# An antibody Fv against an alphaproteobacterial tautomerase family protein

The starting design is an antibody Fv that lies across a helical face and a neighbouring loop of its target, a tautomerase family protein from Alphaproteobacteria. Every structure and every verdict on binding here comes from computation, not experiment.

Target sequence: MVYRTFHGRDTGVLSGFTGIYRIEVLSHSQDRRMPFNKLHVPQDLPASMCHAINDLLHECLVETCGVNPDDFFCIVSRYPADDMIFHPTFLGDRDPAATIVIEIALLAGRSDEQKEALFVDMRNRLAGIGFEPANSIMFLIENNPIDWSFSPAGSVKSVLGRSNG

Starting design: VH: QVQLQQSGAELVRAGSSVKMSCKASGYSFTLYNMNWVKQRPGQGLEWIGYINPYKGKTSYNEKFKGKTTLTVDRSSSTAYMQLRSLTSEDAAVYFCARNKSRNFNYPLVILYSWGQGTTLTVSS VL: DIQMTQTTSSLSASLGDRVTISCRASQDLTVFLNWYQQKPDGTVKLLIYYTKILVSGVPSRFSGSGSGTDYSLTISNLEHEDIATYFCQQDHGLPATFGGGTKLEIK

The two are predicted to dock like this:
Amino acid sequence: MVYRTFHGRDTGVLSGFTGIYRIEVLSHSQDRRMPFNKLHVPQDLPASMCHAINDLLHECLVETCGVNPDDFFCIVSRYPADDMIFHPTFLGDRDPAATIVIEIALLAGRSDEQKEALFVDMRNRLAGIGFEPANSIMFLIENNPIDWSFSPAGSVKSVLGRSNG
Amino acid sequence: QVQLQQSGAELVRAGSSVKMSCKASGYSFTLYNMNWVKQRPGQGLEWIGYINPYKGKTSYNEKFKGKTTLTVDRSSSTAYMQLRSLTSEDAAVYFCARNKSRNFNYPLVILYSWGQGTTLTVSS
Amino acid sequence: DIQMTQTTSSLSASLGDRVTISCRASQDLTVFLNWYQQKPDGTVKLLIYYTKILVSGVPSRFSGSGSGTDYSLTISNLEHEDIATYFCQQDHGLPATFGGGTKLEIK
């Protein structure tokens, strides 16, 4: 039998599997792949600090959200202060010119508890390297294997479906 | 679990060369730089350099350029270090150590997992 | 090259003590300072990276602090397993360089 209380088991679809022997492991394996991160940072942030933030984010994702330690996709975008237009006090107290934005695209399936732990843990790590915790904005973009393409071979759903012979 | 298994102790004559190995397991070998570190008794630790296992690109501490050559065999997940023209100054314990970071474009040197070390003795 | 100095080459302390090991750099490291423990059998492990972030599984009695050129490792409530040599290492720039080490013994 398998794990998966939020996905039913059905013929021909990736919808749901239930408290079944060994296959709950297979669903978790897929959920652990392919985070794509964007770091939106002030123009003057040194590249070494961007690399440290990416490293901390990846470890945080591994520890809180079960991401595969070997997967890494990240781009860094840099902005002049005039292009970073953020409400200074919405649900916090931030300096817009010094705020970093961490955008995380990943496969759906993490719990509320995992997401809360991610945000808390990442802010603690940022504070540890000298970033003011209030000067960070984080959000997740969750989706499904059909929503990803890494090559001309097709979507992640198509490629993985072909190799599951 | 990450494991780095280094080759056994070496006793080598001055003037000759030696090649030691570091066999990696428990992770994707090509995704992380492999570093090498020298430890002489009473002299602490010296970073020798690293190799990127995917493309074979190296970065050496200038002190060890000309003395050392770092290579990899991707099919066996093994890193190698060759030392040439051995002198008594080369007698040391040599460690391989896997970098923490997967960032090949600007690698931070954070030595996350260490091998057990290979002792090199140089005879006159 | 960035010079790393650990002026105290050995320390002796009692079980349960708080010990601080100092490390000084020849230039500003921002936060790029790591700490390693080498046990008497020669095995080495990373304790702390980015000045104060503990590696998973390292006991919370270890802590790191510092900025600029001055850094320290603090061990509270010393235990027998803490007998080791401790090295700081900068990765602010290549070549990576280490301090000379501080050997900790428990009397």
């Amino acid at each position: 039998m398998v794990y998966r209380t939020f996905h039913g088991r059905d013929t021909g679809v990736l919808s749901g599997f239930t408290g079944i022997y060994r296959i709950e492991v297979l669903s978790h394996s897929q959920d652990r792949r392919m985070p794509f991160n964007k770091l939106h940072v002030p123009q003057d942030l040194p590249a070494s600090m961007c690399h440290a933030i990416n490293d901390l984010l990846h470890e945080c994702l591994v520890e809180t959200c079960g991401v595969n330690p070997d997967d890494f996709f990240c781009i860094v975008s840099r902005y002049p202060a005039d292009d970073m237009i953020f409400h200074p006090t919405f649900l916090g107290d931030r300096d817009p010119a010094a705020t970093i934005v961490i955008e995380i695209a990943l496969l759906a399936g993490r719990s509320d508890e995992q997401k809360e732990a991610l945000f808390v843990d990442m802010r603690n790590r940022l504070a540890g390297i000298g970033f003011e915790p209030a000067n960070s904005i984080m959000f997740l973009i969750e989706n499904n294997p059909i929503d990803w393409s890494f090559s001309p071979a097709g979507s992640v759903k198509s490629v993985l479906g072909r190799s599951n012979g | 679990q990450v494991q780095l298994q280094q080759s056994g102790a070496e006793l080598v004559r001055a003037g000759s060369s030696v090649k030691m190995s570091c066999k990696a397991s428990g992770y994707s070998f090509t995704l992380y730089n492999m570093n090498w570190v020298k430890q002489r008794p009473g002299q602490g630790l010296e970073w020798i350099g690293y190799i990127n296992p995917y493309k074979g690109k190296t970065s050496y501490n200038e002190k060890f350029k000309g003395k050392t050559t770092l290579t990899v065999d991707r099919s066996s997940s093994t890193a190698y270090m060759q030392l040439r023209s051995l002198t008594s100054e080369d007698a040391a314990v040599y460690f391989c150590a896997r970098n923490k970071s997967r960032n090949f474009n600007y690698p931070l040197v954070i030595l996350y997992s260490w091998g057990q070390g290979t002792t090199l003795t140089v005879s006159s | 090259d960035i010079q790393m100095t650990q002026t105290t080459s050995s320390l002796s302390a009692s079980l349960g003590d708080r010990v601080t090991i100092s490390c000084r750099a020849s230039q500003d490291l921002t936060v790029f300072l790591n700490w390693y423990q080498q046990k008497p059998d020669g095995t080495v492990k990373l304790l702390i990276y980015y000045t104060k972030i503990l590696v998973s599984g390292v006991p919370s009695r270890f802590s790191g602090s510092g900025s600029g050129t001055d850094y320290s490792l603090t061990i509270s409530n010393l235990e027998h397993e803490d007998i080791a040599t401790y090295f700081c290492q900068q990765d602010h720039g290549l070549p990576a360089t280490f301090g000379g080490g501080t050997k900790l013994e428990i009397k």

Binder residues carry H: or L: for the heavy or light chain, and target residues have no prefix. Numbering is sequential along each chain, not an antibody scheme.

The light chain covers the helices. L:Tyr50 rests on Ala52, Leu56 and Ile129 and hydrogen bonds to Asp55, while L:Phe32 lies against Ser48 and Met49. From the heavy chain, H:Lys100 pairs with Asp55 and Glu59, and H:Ser28, H:Leu31, H:Arg102 and H:Phe104 meet the loop bearing Asp70 and Phe72. Each mutant is compared with the parent sequence, meaning the best design so far.

## The helical face around Ala52 and Asp55

The first mutant changes L:Phe32 to Gln and L:Tyr50 to Arg, and its predicted affinity falls steeply. The model cannot place it reliably, so there are no new contacts to read. Both rings cover largely nonpolar surface, which polar replacements probably suit poorly.

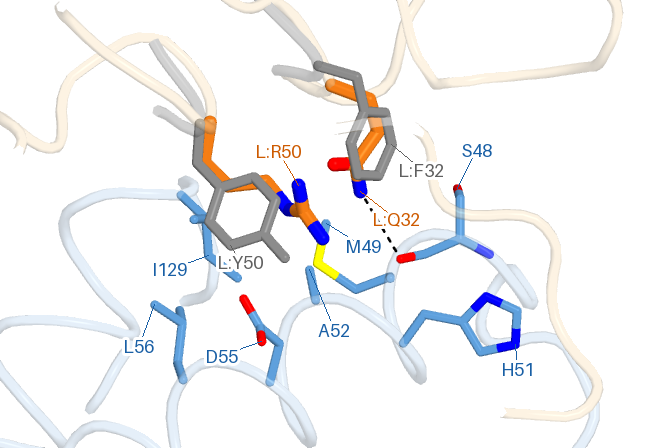
L:Phe32 to Gln and L:Tyr50 to Arg near Ser48, Met49, Ala52 and Asp55, with old side chains gray, new ones orange and target residues blue. Each close-up shows one of several predicted models, with close polar atoms joined by dashes; only those that persist from model to model count as bonds in the text.

Following L:Tyr49 to Phe and L:Tyr50 to Lys, the target is expected to be bound far worse than by the parent sequence. Again no dependable pose emerges. Phe lacks the hydroxyl that L:Tyr49 offers Glu59, and Lys, though it could in principle pair with Asp55, has no flat face for Ala52 and Leu56.

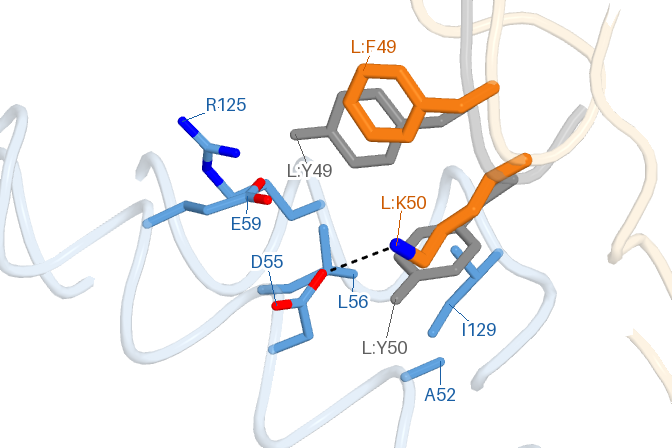
L:Tyr49 to Phe and L:Tyr50 to Lys, with Ala52, Asp55, Leu56 and Glu59.

If L:Phe32 goes to Ile and L:Tyr50 to Phe, the parent sequence remains the better predicted binder. L:Phe50 keeps the nonpolar contacts but cannot hydrogen bond to Asp55, and L:Ile32 holds Met49 but not Ser48. Either loss may matter, and a new bond from L:His92 to Ser48 does not make up the difference.

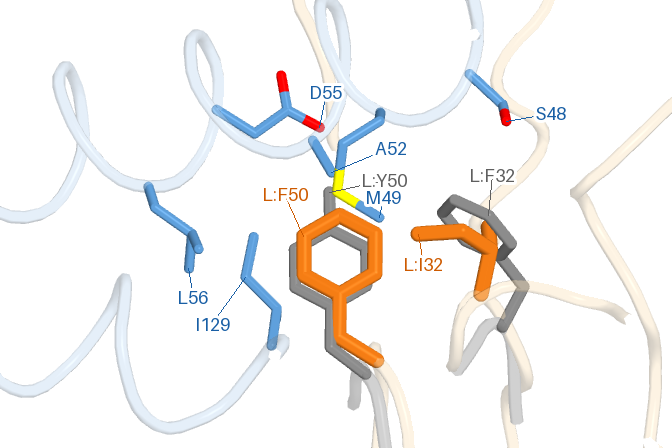
L:Phe32 to Ile and L:Tyr50 to Phe, with Ser48, Met49, Ala52 and Asp55.

Against the parent sequence, H:Asn103 to Gln is predicted to bind about equally well. The Asn has no consistent partner, and the longer Gln only grazes His51 and Asp55, so the change is not kept.

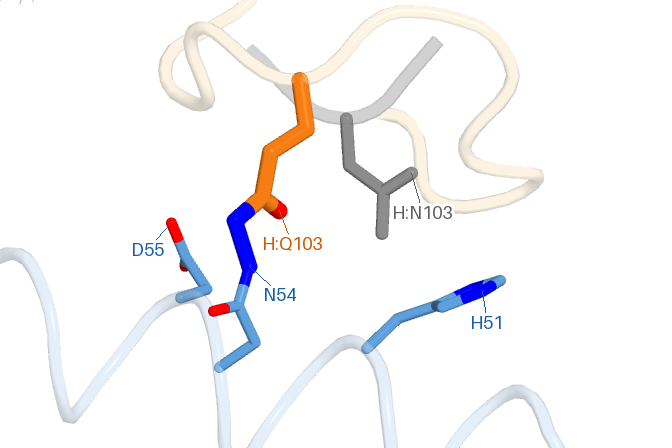
H:Asn103 to Gln near His51, Asn54 and Asp55, with the old binder laid onto the new pose.

With L:Phe32 changed to Leu and L:Tyr50 to Met, computed affinity drops. Both new side chains touch the same surfaces as the rings did, and H:Leu108 adds contact with Ser48 and His51, but the bond from L:50 to Asp55 is gone. Hydrophobic coverage alone seems insufficient here.

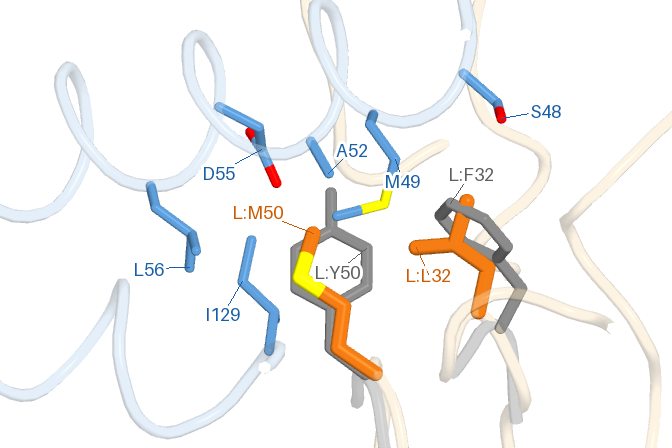
L:Phe32 to Leu and L:Tyr50 to Met, with Ser48, Met49, Asp55 and Leu56.

After H:Tyr106 to Phe and L:Tyr50 to Ile, modelled binding is much weaker than the parent's. The pose is too uncertain to interpret. Branched Ile supplies neither the ring nor the hydroxyl of L:Tyr50, though the change at H:106, which normally lies on Ser48 and His51, may contribute.

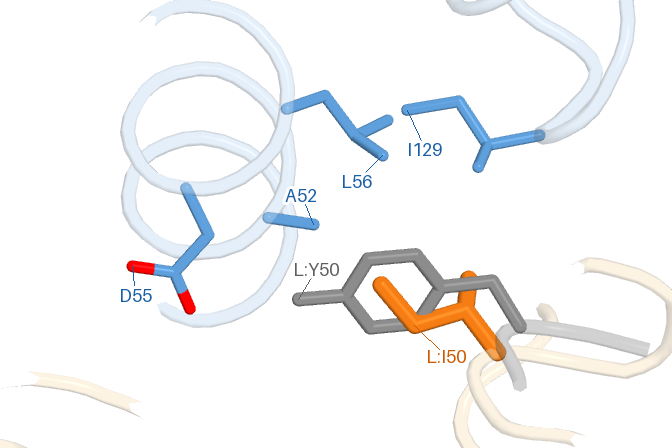
L:Tyr50 to Ile, with Ala52, Asp55, Leu56 and Ile129.

## The Asp70 loop and the helix bearing Arg125

If H:Tyr32 becomes Arg and H:Arg102 becomes Ser, the parent sequence is roughly matched in predicted binding. The pose shifts. Where the Tyr only brushed the loop, H:Arg32 forms a salt bridge with Asp70 and a hydrogen bond to the Pro69 backbone. H:Ser102 retains Phe72 but gives up the packing and hydrogen bond at His58. Gain and loss may cancel, and the parent stays.

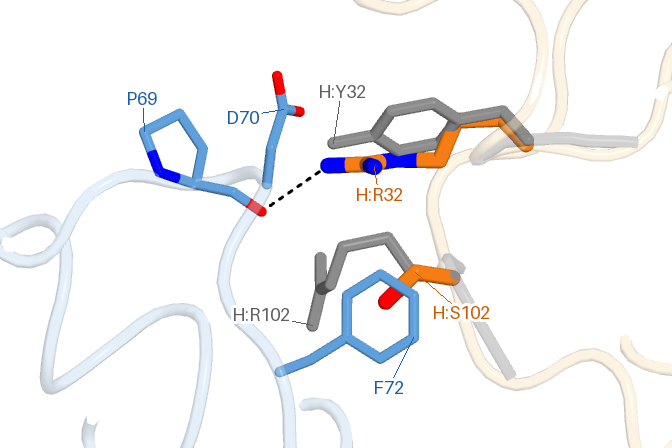
H:Tyr32 to Arg and H:Arg102 to Ser near Pro69, Asp70 and Phe72, with the old binder laid onto the new pose.

Versus the parent sequence, H:Ser28 to Thr with L:Lys52 to Arg is predicted to bind better. Thr preserves the hydrogen bond to Asp70. Arg touches Gly128 as Lys did, and adds a hydrogen bond to its backbone, a natural partner for a guanidinium group. That bond is a plausible cause, but the changes are not tested apart. Both are carried forward.

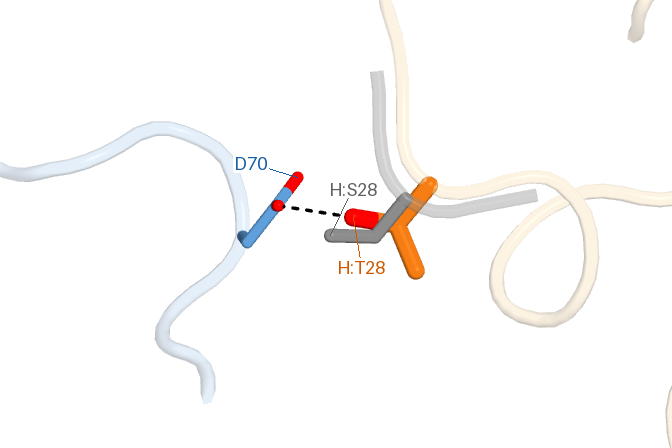
H:Ser28 to Thr, with Asp70.

Changing L:Ile53 to Gln raises the predicted affinity. Gln packs on Leu56 and Arg125 just as Ile does, while its amide also hydrogen bonds to the Arg125 backbone. This edge of the hydrophobic patch apparently rewards a polar tip. Elsewhere L:Tyr50 settles against Asp55, and H:Lys100 loses its salt bridge to that residue. This mutant becomes the parent sequence.

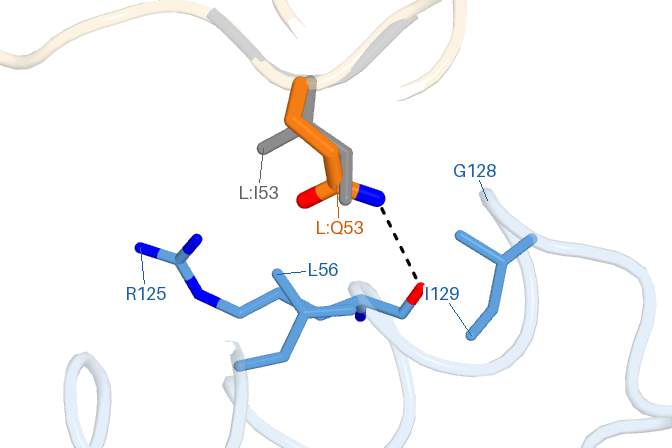
L:Ile53 to Gln, with Leu56, Arg125, Gly128 and Ile129.

## The heavy-chain loops and their light-chain neighbours

Following H:Leu31 to Ile and L:Tyr50 to Gln, the target is expected to be held less well than by the parent sequence. H:Ile31 keeps Asp70 and adds Phe72, but L:Gln50 touches only Ile129, abandoning Ala52, Asp55 and Leu56. L:Tyr49 also loses its bond to Glu59. The light-chain losses are the likelier cause.

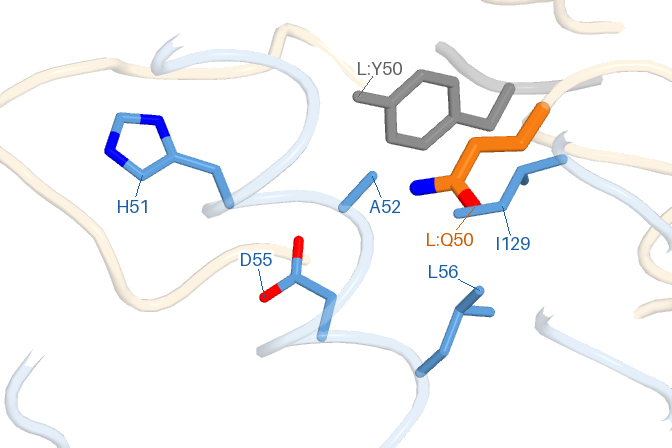
L:Tyr50 to Gln, with Ala52, Asp55, Leu56 and Ile129.

If H:Leu31 goes to Glu and H:Tyr32 to Asp, the parent sequence is by far the better predicted binder. Glu scarcely reaches Asp70, on which Leu packed, and Asp finds no lasting partner. The pose moves, and a hydrogen bond from H:Ser101 to Asp55 is lost. Repulsion between the new carboxylates and Asp70 is a reasonable reading.

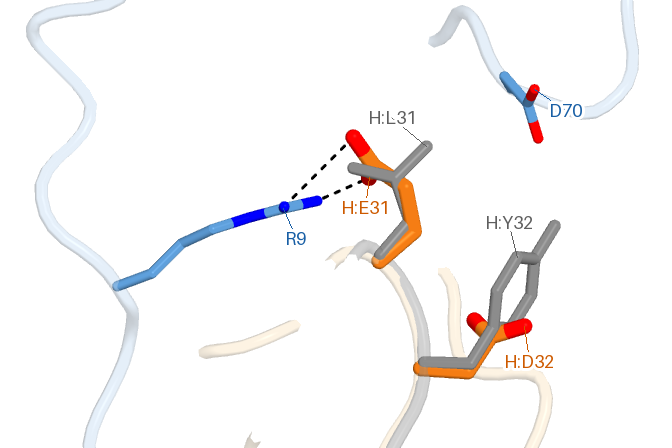
H:Leu31 to Glu and H:Tyr32 to Asp near Arg9 and Asp70, with the old binder laid onto the new pose.

Compared with the parent sequence, H:Tyr32 to Arg with H:Phe104 to Trp binds about as well in the model. H:Arg32 again engages Asp70 and the Pro69 backbone, but the bulkier Trp loses the contact that Phe made with Phe72. This may be another even trade, and neither change is kept.

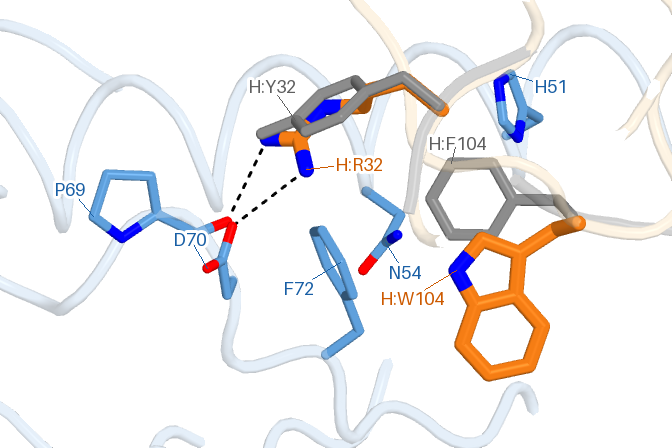
H:Tyr32 to Arg and H:Phe104 to Trp, with Pro69, Asp70 and Phe72.

When H:Tyr32 is changed to Gln and H:Leu108 to Pro, predicted affinity rises. Their own contacts do not explain it: Gln loses the Tyr's faint touch on the loop, and Pro grazes Asp55 where Leu grazed His51. Nearby, however, H:Arg102 now packs on Pro69 and forms a salt bridge with Asp70, and H:Leu31 reaches Phe72. Perhaps the pair lets the heavy-chain loops settle differently. Both changes are kept, although H:Tyr106 loses Ser48, L:Tyr49 its bond to Glu59, and L:Tyr50 its contact with Ile129.

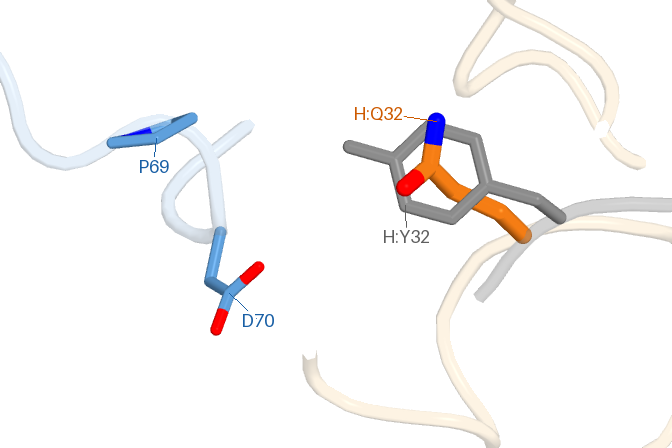
H:Tyr32 to Gln, with Pro69 and Asp70.

After H:Tyr106 to Gln and L:Thr30 to Ala, the target should be bound about as well as by the parent sequence, according to the prediction. Gln still lies on His51, Ala gives up only a marginal touch on Met49, and H:Asn103 gains a hydrogen bond to His51. A ring seems dispensable at H:106, but the parent stays.

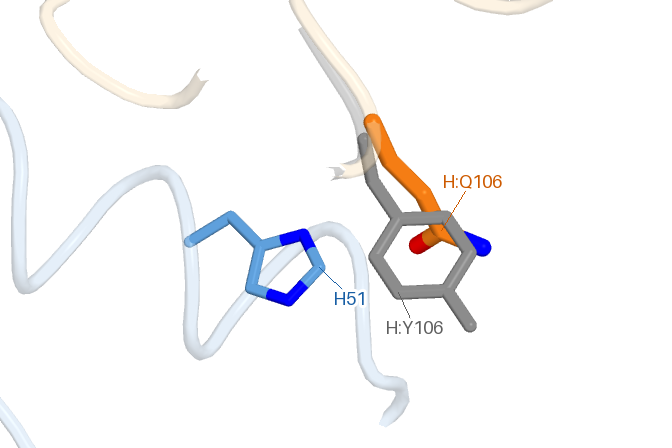
H:Tyr106 to Gln, with His51.

If H:Arg102 becomes Thr and H:Ile110 becomes Ala, the parent sequence wins on predicted binding. Thr keeps Phe72 but loses the Asp70 salt bridge and all contact with Pro69, while Ala drops a slight touch on Asp55. The pose shifts, and L:Gln53 loses a bond to Arg125. Unlike the earlier Ser102 mutant, this one has no H:Arg32 to engage the loop, which may explain the difference.

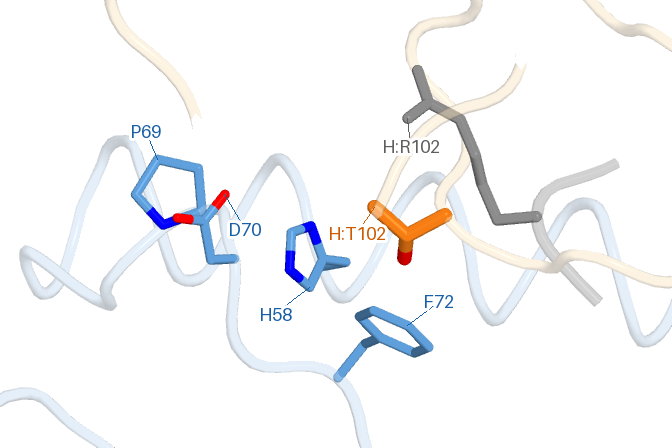
H:Arg102 to Thr, with His58, Pro69, Asp70 and Phe72.

## CDR-L2 between Asp55 and Arg125

Versus the parent sequence, L:Tyr50 to His is predicted to bind worse. The smaller ring touches only Ala52, losing Leu56 and both the packing and hydrogen bond at Asp55. L:Gln53 also loses a bond to Arg125. Since this change is made alone, it shows most directly that the model depends on the Tyr, probably for its reach and its hydroxyl.

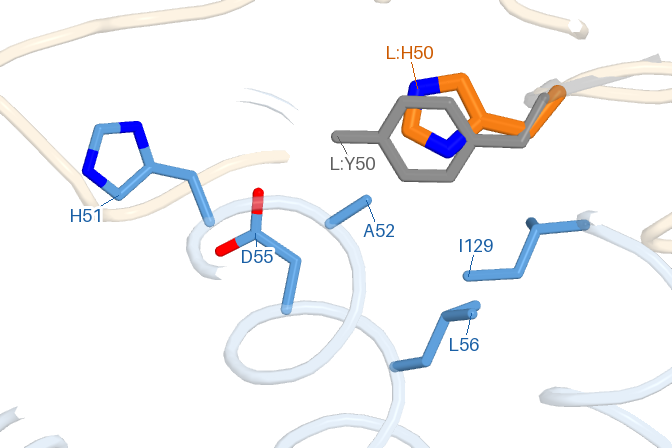
L:Tyr50 to His, with Ala52, Asp55 and Leu56.

Returning H:Thr28 to Ser and L:Gln53 to Ile lowers the computed affinity. Ser still bonds to Asp70. Ile packs on Leu56, Arg125 and Gly128, but cannot hydrogen bond to the Arg125 backbone and side chain as Gln does in the parent. Together with the earlier single change, this points to L:53 as the likely cause.

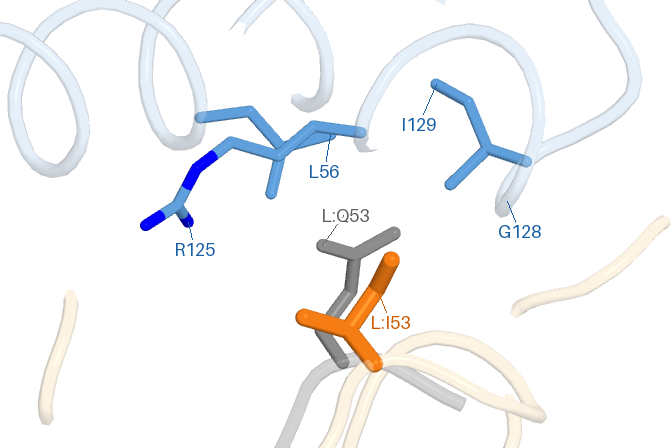
L:Gln53 to Ile, with Leu56, Arg125 and Gly128.

## The whole interface

The best design overall carries H:Ser28 to Thr, H:Tyr32 to Gln, H:Leu108 to Pro, L:Lys52 to Arg and L:Ile53 to Gln. It is predicted to bind far better than the start, with a confidently modelled interface.

Final design: VH: QVQLQQSGAELVRAGSSVKMSCKASGYTFTLQNMNWVKQRPGQGLEWIGYINPYKGKTSYNEKFKGKTTLTVDRSSSTAYMQLRSLTSEDAAVYFCARNKSRNFNYPPVILYSWGQGTTLTVSS VL: DIQMTQTTSSLSASLGDRVTISCRASQDLTVFLNWYQQKPDGTVKLLIYYTRQLVSGVPSRFSGSGSGTDYSLTISNLEHEDIATYFCQQDHGLPATFGGGTKLEIK

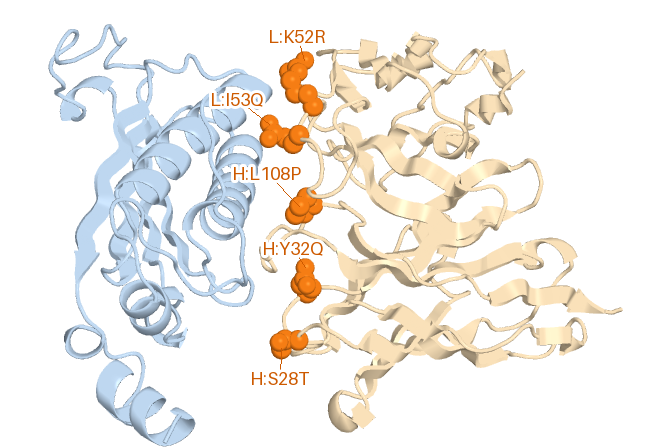
The final complex, with the target pale blue, the binder pale orange and side chains that differ from the start as orange spheres.

At the centre, the predictions favor Tyr at L:50, covering Ala52 and Leu56 while hydrogen bonding to Asp55. Every mutant that replaces it fares worse, although most carry a second change. Beside it they retain Phe at L:32 on Ser48 and Met49, with H:Ser101 bonding to Asp55 and H:Lys100 pairing with Glu59.

Along Arg125 and Gly128, they favor long side chains that both pack and hydrogen bond to the backbone: Gln at L:53 and, less certainly, Arg at L:52. At the Asp70 loop they favor an Arg that reaches Asp70 and Pro69, as H:102 does, supported by a small hydroxyl side chain at H:28 and a hydrophobic one at H:31 against Phe72. H:103 and H:106 look more tolerant.

The changes to avoid, on these predictions, are replacing L:Tyr50, returning L:53 to a purely hydrophobic side chain, removing H:Arg102 with nothing to take its place, and setting acidic residues at H:31 and H:32 opposite Asp70.